Designing a minibinder against a Thermoprotei NUDIX hydrolase

This site on a NUDIX hydrolase from Thermoprotei poses a mixed chemical problem. A helix exposes leucine, alanine and valine side chains, with arginines nearby and loops alongside, so a binder has to accommodate greasy, charged and polar groups within a small area. None of the binders described here has been made or assayed, and their structures and binding effects are all computed.

Target sequence: MRKCIVASGVLVEDGRVLMIWHRKLGVWLYPGGHVEPNETPREAVVREFKEETGLDVEAVGPVYNLGSGEVSDEPMPMAILLETVRYPQETHLHYDLIFRVRRVGGELREGTWMTPEEVERSRTYENVKRIVRLAVALDSVTSGSGTSLSR

Starting minibinder, 93 residues: NPVARTVRGALDEVKPEAQAAVLFQFAGAHPEIKSEARREQLKDALRQVAADPDLPEGVQRAAVLFAGQLIREDRGREVNRVLEEHPGQRRPR

Modelled complex:
């Protein structure tokens, strides 16, 4: 069974998560993909997010402040999951590092903004629903209470 | 306090052994918070967790430590803001 390291990005704006329809799996997912050679998971989520949505993002998360000199802290993912992913031709194990991300530029070309309630009703996995609820909870603490419409 | 309700709701959705890690995620979001009122609400939410006897003792203790950390970060933020407004008068920390 193929084992892959993947990185995913959960972008929350105005209480909504940016979701992509995954054609091969037939479900809604937040953006993400495989970590390539010579790239960190943080770099992978930025690249995949740009490729899939057109948006420039950066990963955000707590750090332990353990770095020193040439060792730097990286933002902690909001979760790490081992996922059994069943494609039509084969099954993979995905070691998924799931980051909160924030928009720093770009223009939205693809993706659907969904509330946690819309994600609950959509065709997707239970772990995705739980991650979305947590990400929206975390975002509600960091953002102001005002409502802004994202286009 | 709506932040306190949000934090408690998130804790209730995970197993007890993961609750301190969820608190760490909320505490780590503090640098992203621009609103002073919202930062105070987060510190208060952590104090409520620290005082909640229905939560594991380790979670209560983690909330105490995180609340202390956030208080120190806010004091540092205020000091830096004052120094930036008066650049010739910096003092050691």
């Amino acid at each position: 069974m193929r084992k892959c390291i993947v990185a995913s990005g959960v972008l929350v704006e105005d209480g909504r998560v940016l979701m992509i329809w995954h054609r091969k799996l037939g479900v809604w997912l937040y953006p993400g993909g495989h970590v390539e050679p010579n790239e960190t998971p943080r770099e992978a989520v930025v690249r995949e997010f740009k490729e899939e949505t057109g948006l420039d993002v950066e990963a955000v998360g707590p750090v332990y402040n353990l770095g020193s000199g040439e060792v730097s802290d990286e933002p902690m993912p909001m979760a790490i999951l081992l996922e059994t992913v069943r494609y039509p031709q084969e099954t993979h194990l995905h070691y998924d590092l799931i980051f909160r991300v924030r928009r720093v530029g770009g223009e939205l070309r693809e993706g659907t903004w969904m509330t946690p309630e819309e994600v609950e009703r959509s065709r997707t996995y239970e772990n995705v629903k739980r991650i979305v609820r947590l990400a929206v909870a975390l975002d509600s603490v960091t953002s102001g209470s005002g409502t802004s419409l994202s286009r | 306090n709506p932040v306190a309700r949000t934090v408690r709701g998130a804790l209730d959705e995970v197993k007890p052994e993961a609750q301190a890690a969820v608190l760490f995620q909320f505490a780590g979001a503090h640098p992203e918070i621009k609103s002073e009122a919202r930062r105070e609400q987060l510190k208060d939410a952590l104090r409520q967790v620290a005082a909640d006897p229905d939560l594991p003792e380790g979670v209560q203790r983690a909330a105490v430590l995180f609340a202390g950390q956030l208080i120190r970060e806010d004091r540092g933020r205020e000091v830096n803001r004052v120094l930036e407004e008066h650049p010739g008068q910096r003092r050691p920390r």

In the starting model, the binder's second helix lays Phe26 against target Ala137, Leu138 and Val141, while its Phe24 and Gln25 cover the region around target Pro62. Val3 and Thr6 from the binder's first helix, and Arg38 and Leu42 from its third, also meet the target helix. Salt bridges join binder Glu13 to target Arg133 and binder Glu32 to target Arg100. Each trial modifies the current lead, the best design so far, and is judged against it.

1. I33S leaves predicted affinity about the same. Binder Ile33, in the loop after the second helix, rests against target Val141 and Thr142, whereas serine only grazes Gly144. Nearby, binder Glu32 switches its salt bridge from target Arg100 to Arg102, binder His30 meets target Gly61, and binder Arg38 loses a hydrogen bond to the target backbone. These gains and losses may cancel, and the mutation is not kept.

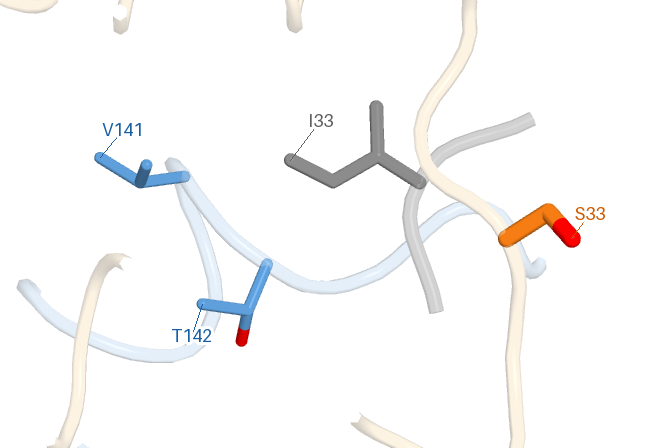
I33S beside target Val141 and Thr142, with the old side chain in gray, the new one in orange and target residues in blue. In every panel, a dashed line is a polar contact in that particular model; the text counts only contacts that most of the models share.

2. E13P with F26M is predicted to weaken binding. The pair replaces both the glutamate paired with target Arg133 and the ring covering Ala137, Leu138 and Val141, and the variant cannot be placed reliably on the target. Proline may distort the first helix, and flexible methionine may fill the ring's space poorly, but their effects cannot be separated. Both are dropped.

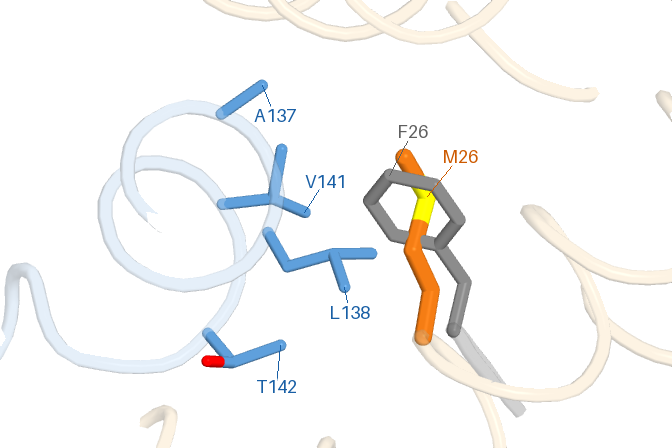
F26M with target Ala137, Leu138, Val141 and Thr142.

3. G28S is computed to be roughly neutral. In the binder's second helix, glycine just brushes target Pro62, and serine makes fuller contact. However, binder Glu32 loses its contacts with target Arg100 and Thr142, and binder Gln25 shifts its hydrogen bond from the backbone of target Pro77 to that of Met78. This looks like an even trade, and the current lead stands.

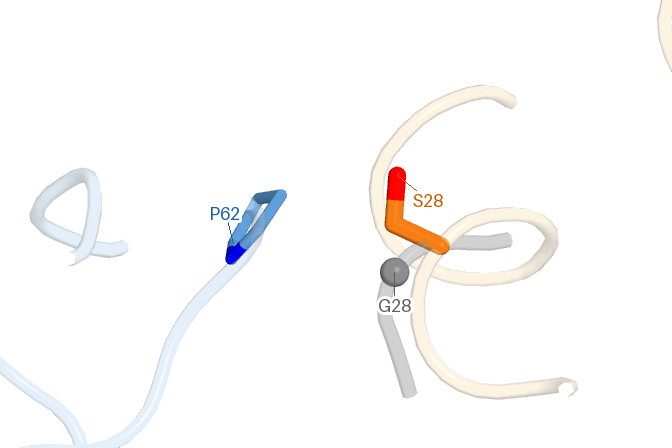
G28S next to target Pro62.

4. With A29S, predicted affinity is essentially unchanged. Binder Ala29, on the second helix, lies at the limit of contact with target Arg100 and Thr142, and serine holds no lasting contact. Alanine apparently offers little to lose here, and the hydroxyl finds no steady target partner. Alanine stays.

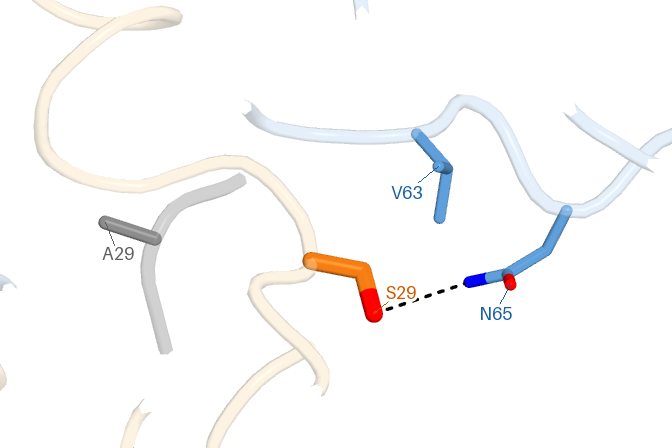
A29S near target Val63 and Asn65, with the old binder superposed on the new pose.

5. V14W is expected to enhance affinity greatly. Binder Val14, in the loop after the first helix, has no persistent target contact, but tryptophan reaches Arg130 and Leu134. Its broad indole suits both a leucine and the aliphatic stem of an arginine. Binder Phe26 now meets target Leu134 too, suggesting a more continuous nonpolar patch that outweighs binder Gln25 releasing target Pro62 and Pro77. This variant becomes the current lead.

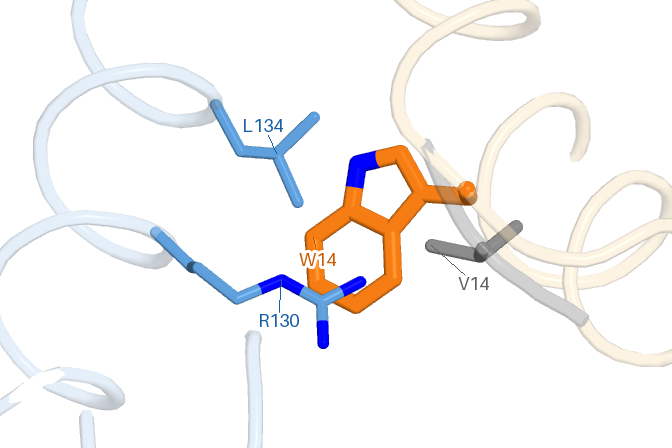
V14W with target Arg130 and Leu134.

6. Predicted affinity decreases sharply with A10G. Binder Ala10 only skims target Ala137, and the glycine variant has no dependable binding pose. So light a contact hardly explains the loss; glycine may instead loosen the first helix or leave a gap within the binder. The mutation is discarded.

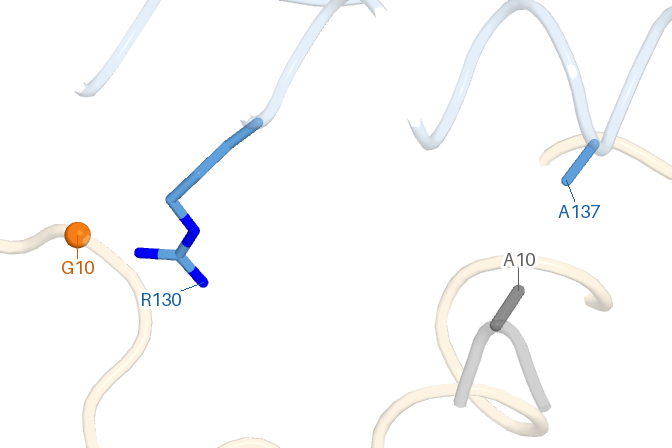
A10G near target Arg130 and Ala137, with the variant superposed on the earlier design's pose.

7. Together, W14A and F26G are computed to be highly unfavorable. Binder Trp14 and Phe26 cover the target helix from Arg130 to Val141, and without their rings no convincing complex emerges. Lost nonpolar burial is the likely cause, perhaps compounded by glycine in the second helix, though neither mutation is isolated. Both rings are retained.

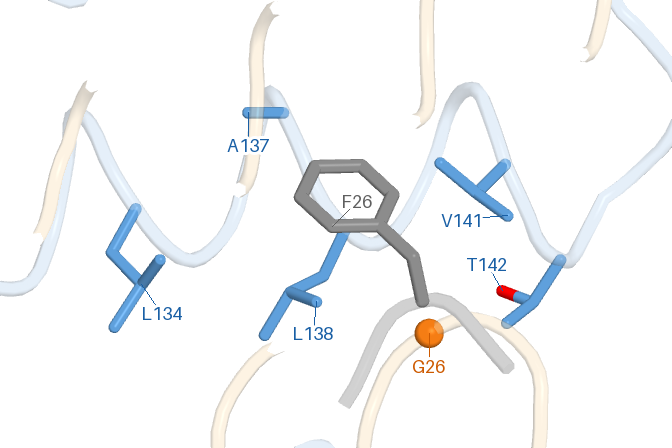
F26G with target Leu134, Ala137, Leu138, Val141 and Thr142.

8. E13Q has no appreciable effect on predicted affinity. On the binder's first helix, glutamine replaces the salt bridge to target Arg133 with a hydrogen bond, and its backbone bonds to target Arg130. A neutral polar partner therefore seems sufficient here. The current lead keeps glutamate.

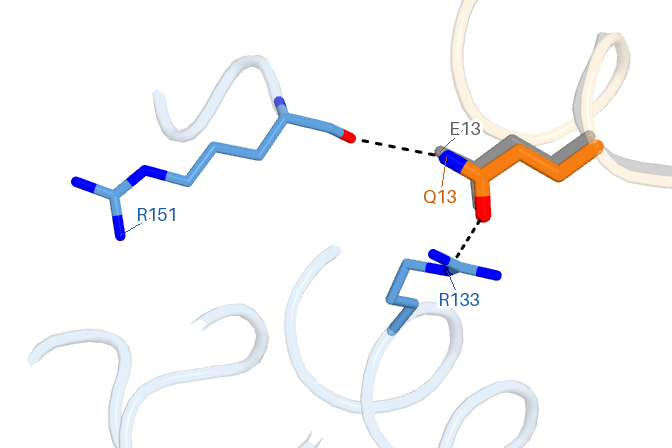
E13Q with target Arg133 and Arg151.

9. E32D combined with I33V is expected to reduce affinity substantially. Binder Glu32 lies against target Val60 and Thr142 while pairing with Arg100; the shorter aspartate gives these up and pairs with Arg102. Valine at binder position 33 keeps isoleucine's contact with target Thr142 and adds Val141, which binder Thr6 no longer touches. The acid's shorter reach could matter, but so could the altered loop packing. Neither mutation is kept.

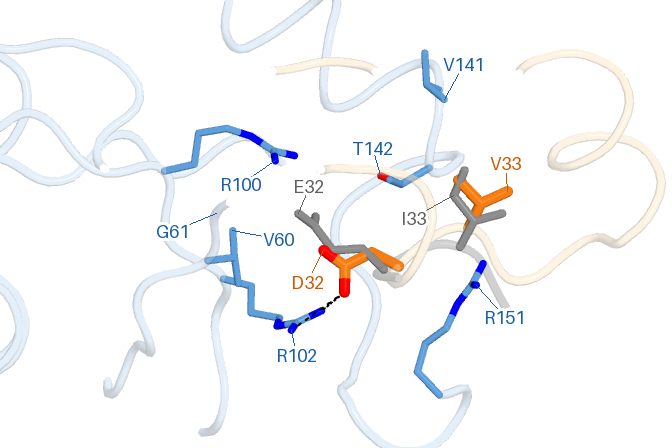
E32D and I33V among target Val60, Arg100, Arg102, Val141 and Thr142.

10. G28S with S35D is predicted to strengthen binding. Binder Ser28 again sits more fully against target Pro62 than glycine does, while loop position 35 has no stable target contact as either serine or aspartate. G28S alone was neutral in trial 3, but that design lacked Trp14, so the gain cannot be assigned to either mutation, and the contacts do not settle its cause. Both enter the current lead.

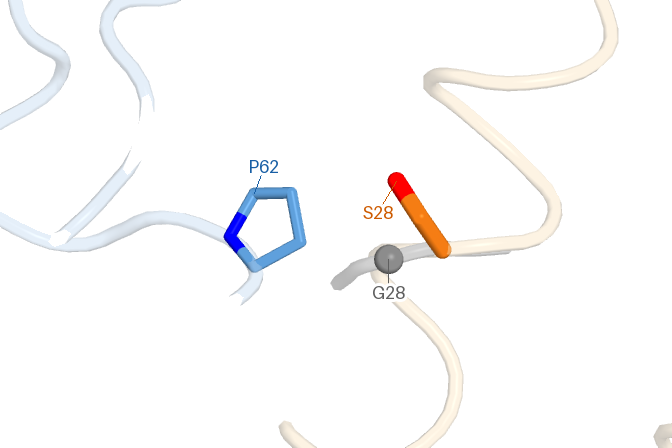
G28S alongside target Pro62.

11. R38W is predicted to weaken binding severely. In the current lead, Arg38 on the third helix hydrogen-bonds to the backbone of target Ser140, Ser143 and Gly144 and leans on Leu149. The tryptophan variant yields no trustworthy pose. A rigid indole with a single donor probably cannot replace a guanidinium among the carbonyls where the target helix ends. Arginine stays.

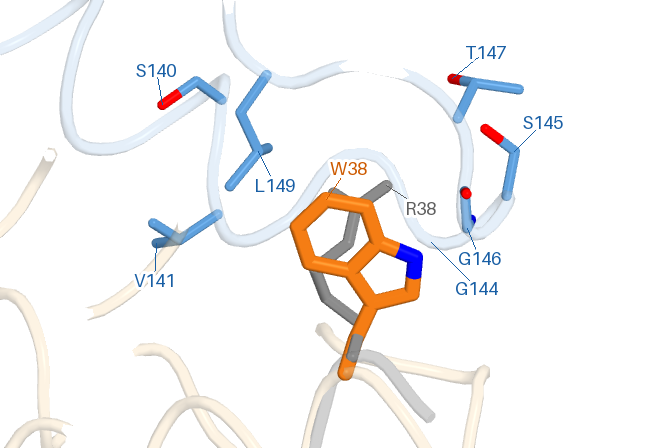
R38W with target Ser140, Val141, Gly144 through Thr147, and Leu149.

12. With R38I and Q41F, predicted affinity decreases steeply. Isoleucine cannot make the side-chain hydrogen bonds of binder Arg38, and phenylalanine replaces a third-helix glutamine that has no regular target contact. The variant's placement is too uncertain to interpret, and either mutation could be responsible. Both are set aside.

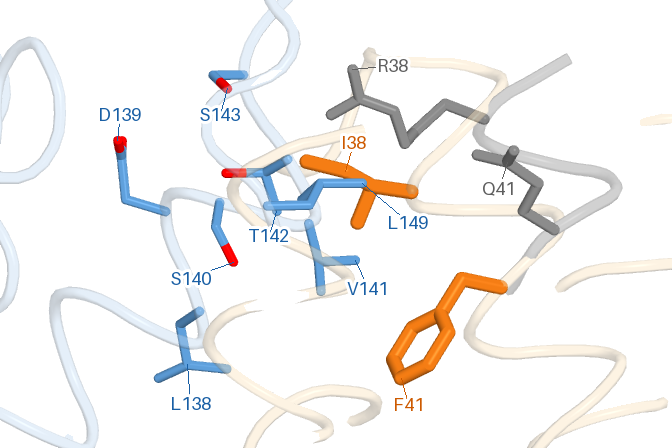
R38I and Q41F near target Leu138 through Ser143 and Leu149, with the variant superposed on the earlier design's pose.

13. R38M is computed to be strongly unfavorable. Methionine keeps much of arginine's length and flexibility but has no donor for the target backbone around Ser140, and no well-defined complex results. This suggests that binder position 38 needs polar chemistry as well as reach. The current lead is unchanged.

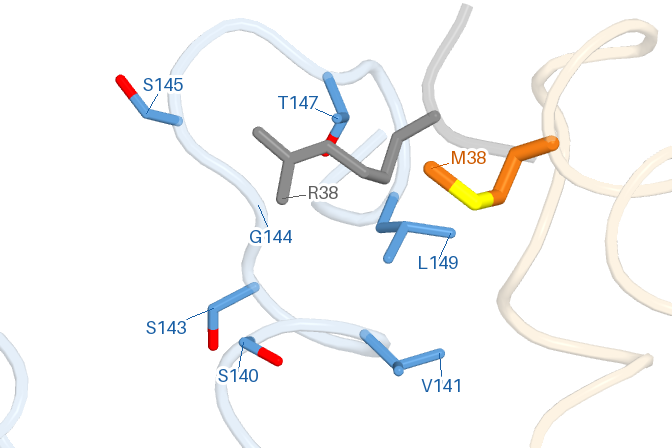
R38M with target Ser140, Val141, Ser143, Gly144 and Leu149.

14. P2Y is expected to reduce affinity. Binder Pro2, at the start of the first helix, touches target Leu149, whereas tyrosine lies against Ser140 and hydrogen-bonds to it. The new bond may not repay the loss of the leucine contact or of a residue well suited to starting a helix. Proline is kept.

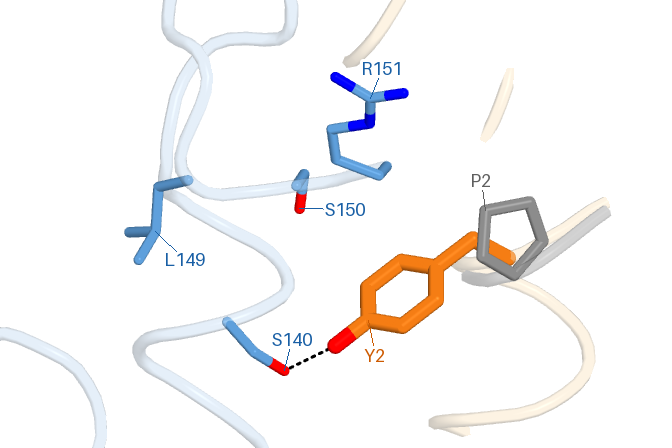
P2Y with target Ser140, Leu149, Ser150 and Arg151.

15. Q41F alone is predicted to weaken binding greatly. Binder Gln41 has no sustained contact with the target, and the variant cannot be positioned with confidence, so contacts do not explain the result. A bulky ring may disturb how the third helix sits. This mutation could by itself account for trial 12, which leaves the effect of R38I unresolved. Glutamine remains.

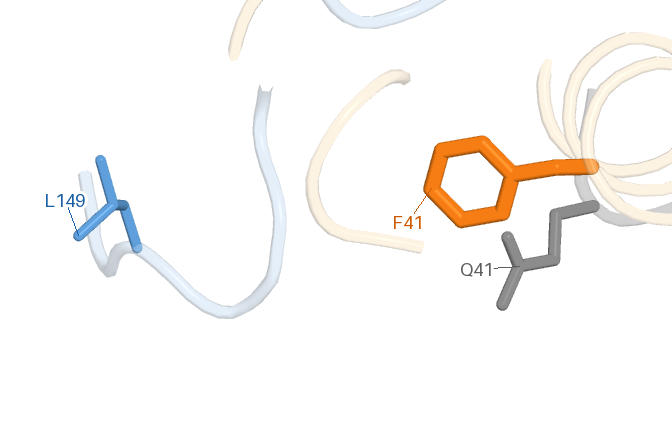
Q41F near target Leu149.

16. Predicted affinity decreases with R38Q, though less drastically than with tryptophan or methionine. Glutamine still hydrogen-bonds to the backbone of target Ser140 and Gly144, exchanges Ser143 for Val141, and loses Leu149; binder Ile33 also gains contact with target Val141. An amide appears to be a partial substitute, perhaps lacking arginine's charge and reach. The mutation is not adopted.

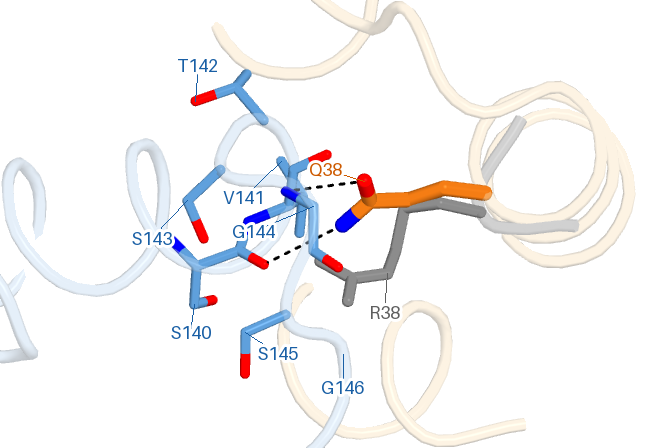
R38Q with target Ser140 through Gly146.

17. A29L is expected to enhance affinity. Where binder Ala29 scarcely reaches target Arg100 and Thr142, leucine settles against Leu138, Val141 and Thr142, although binder Glu32 gives up its own contact with that threonine. Since serine was neutral here, the gain plausibly comes from nonpolar bulk filling space that small residues leave empty. Leucine is carried forward.

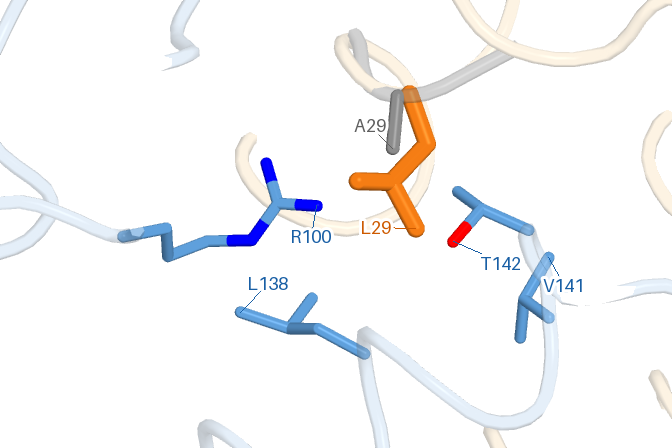
A29L with target Arg100, Leu138, Val141 and Thr142.

The best design overall comes from trial 17 and carries V14W, G28S, A29L and S35D. Its interface is modelled with confidence, and its predicted affinity is far above that of the starting design.

Final sequence: NPVARTVRGALDEWKPEAQAAVLFQFASLHPEIKDEARREQLKDALRQVAADPDLPEGVQRAAVLFAGQLIREDRGREVNRVLEEHPGQRRPR

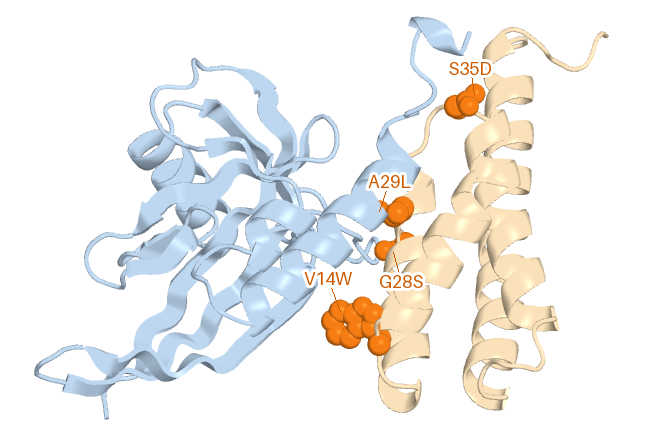
The whole final complex, with the target in pale blue, the binder in pale orange and side chains that differ from the start as orange spheres.

For this target, the predictions favor broad nonpolar coverage of the helix from Arg130 to Thr142. Binder Trp14 supplies a large ring at one end, Phe26 covers the middle and Leu29 adds aliphatic bulk at the other end, supported by Val3, Thr6, Gln25 and Ile33. Binder Ser28, beside target Pro62, and Asp35 are favored as a pair.

Around that core, the predictions favor long polar side chains. Binder position 38 does best with arginine, which in the final model hydrogen-bonds to the backbone of target Ser140. Position 13 accepts glutamate or glutamine opposite target Arg133, and binder Glu32 pairs with target Arg100, although some variants lose that bridge at no net predicted cost. The models argue against stripping both aromatic rings from positions 14 and 26, shortening 32 and 33 together, combining Pro13 with Met26, or making position 38 hydrophobic. They also favor keeping binder Pro2, Ala10 and Gln41, where the replacements tried are costly even though these residues make little or no contact with the target.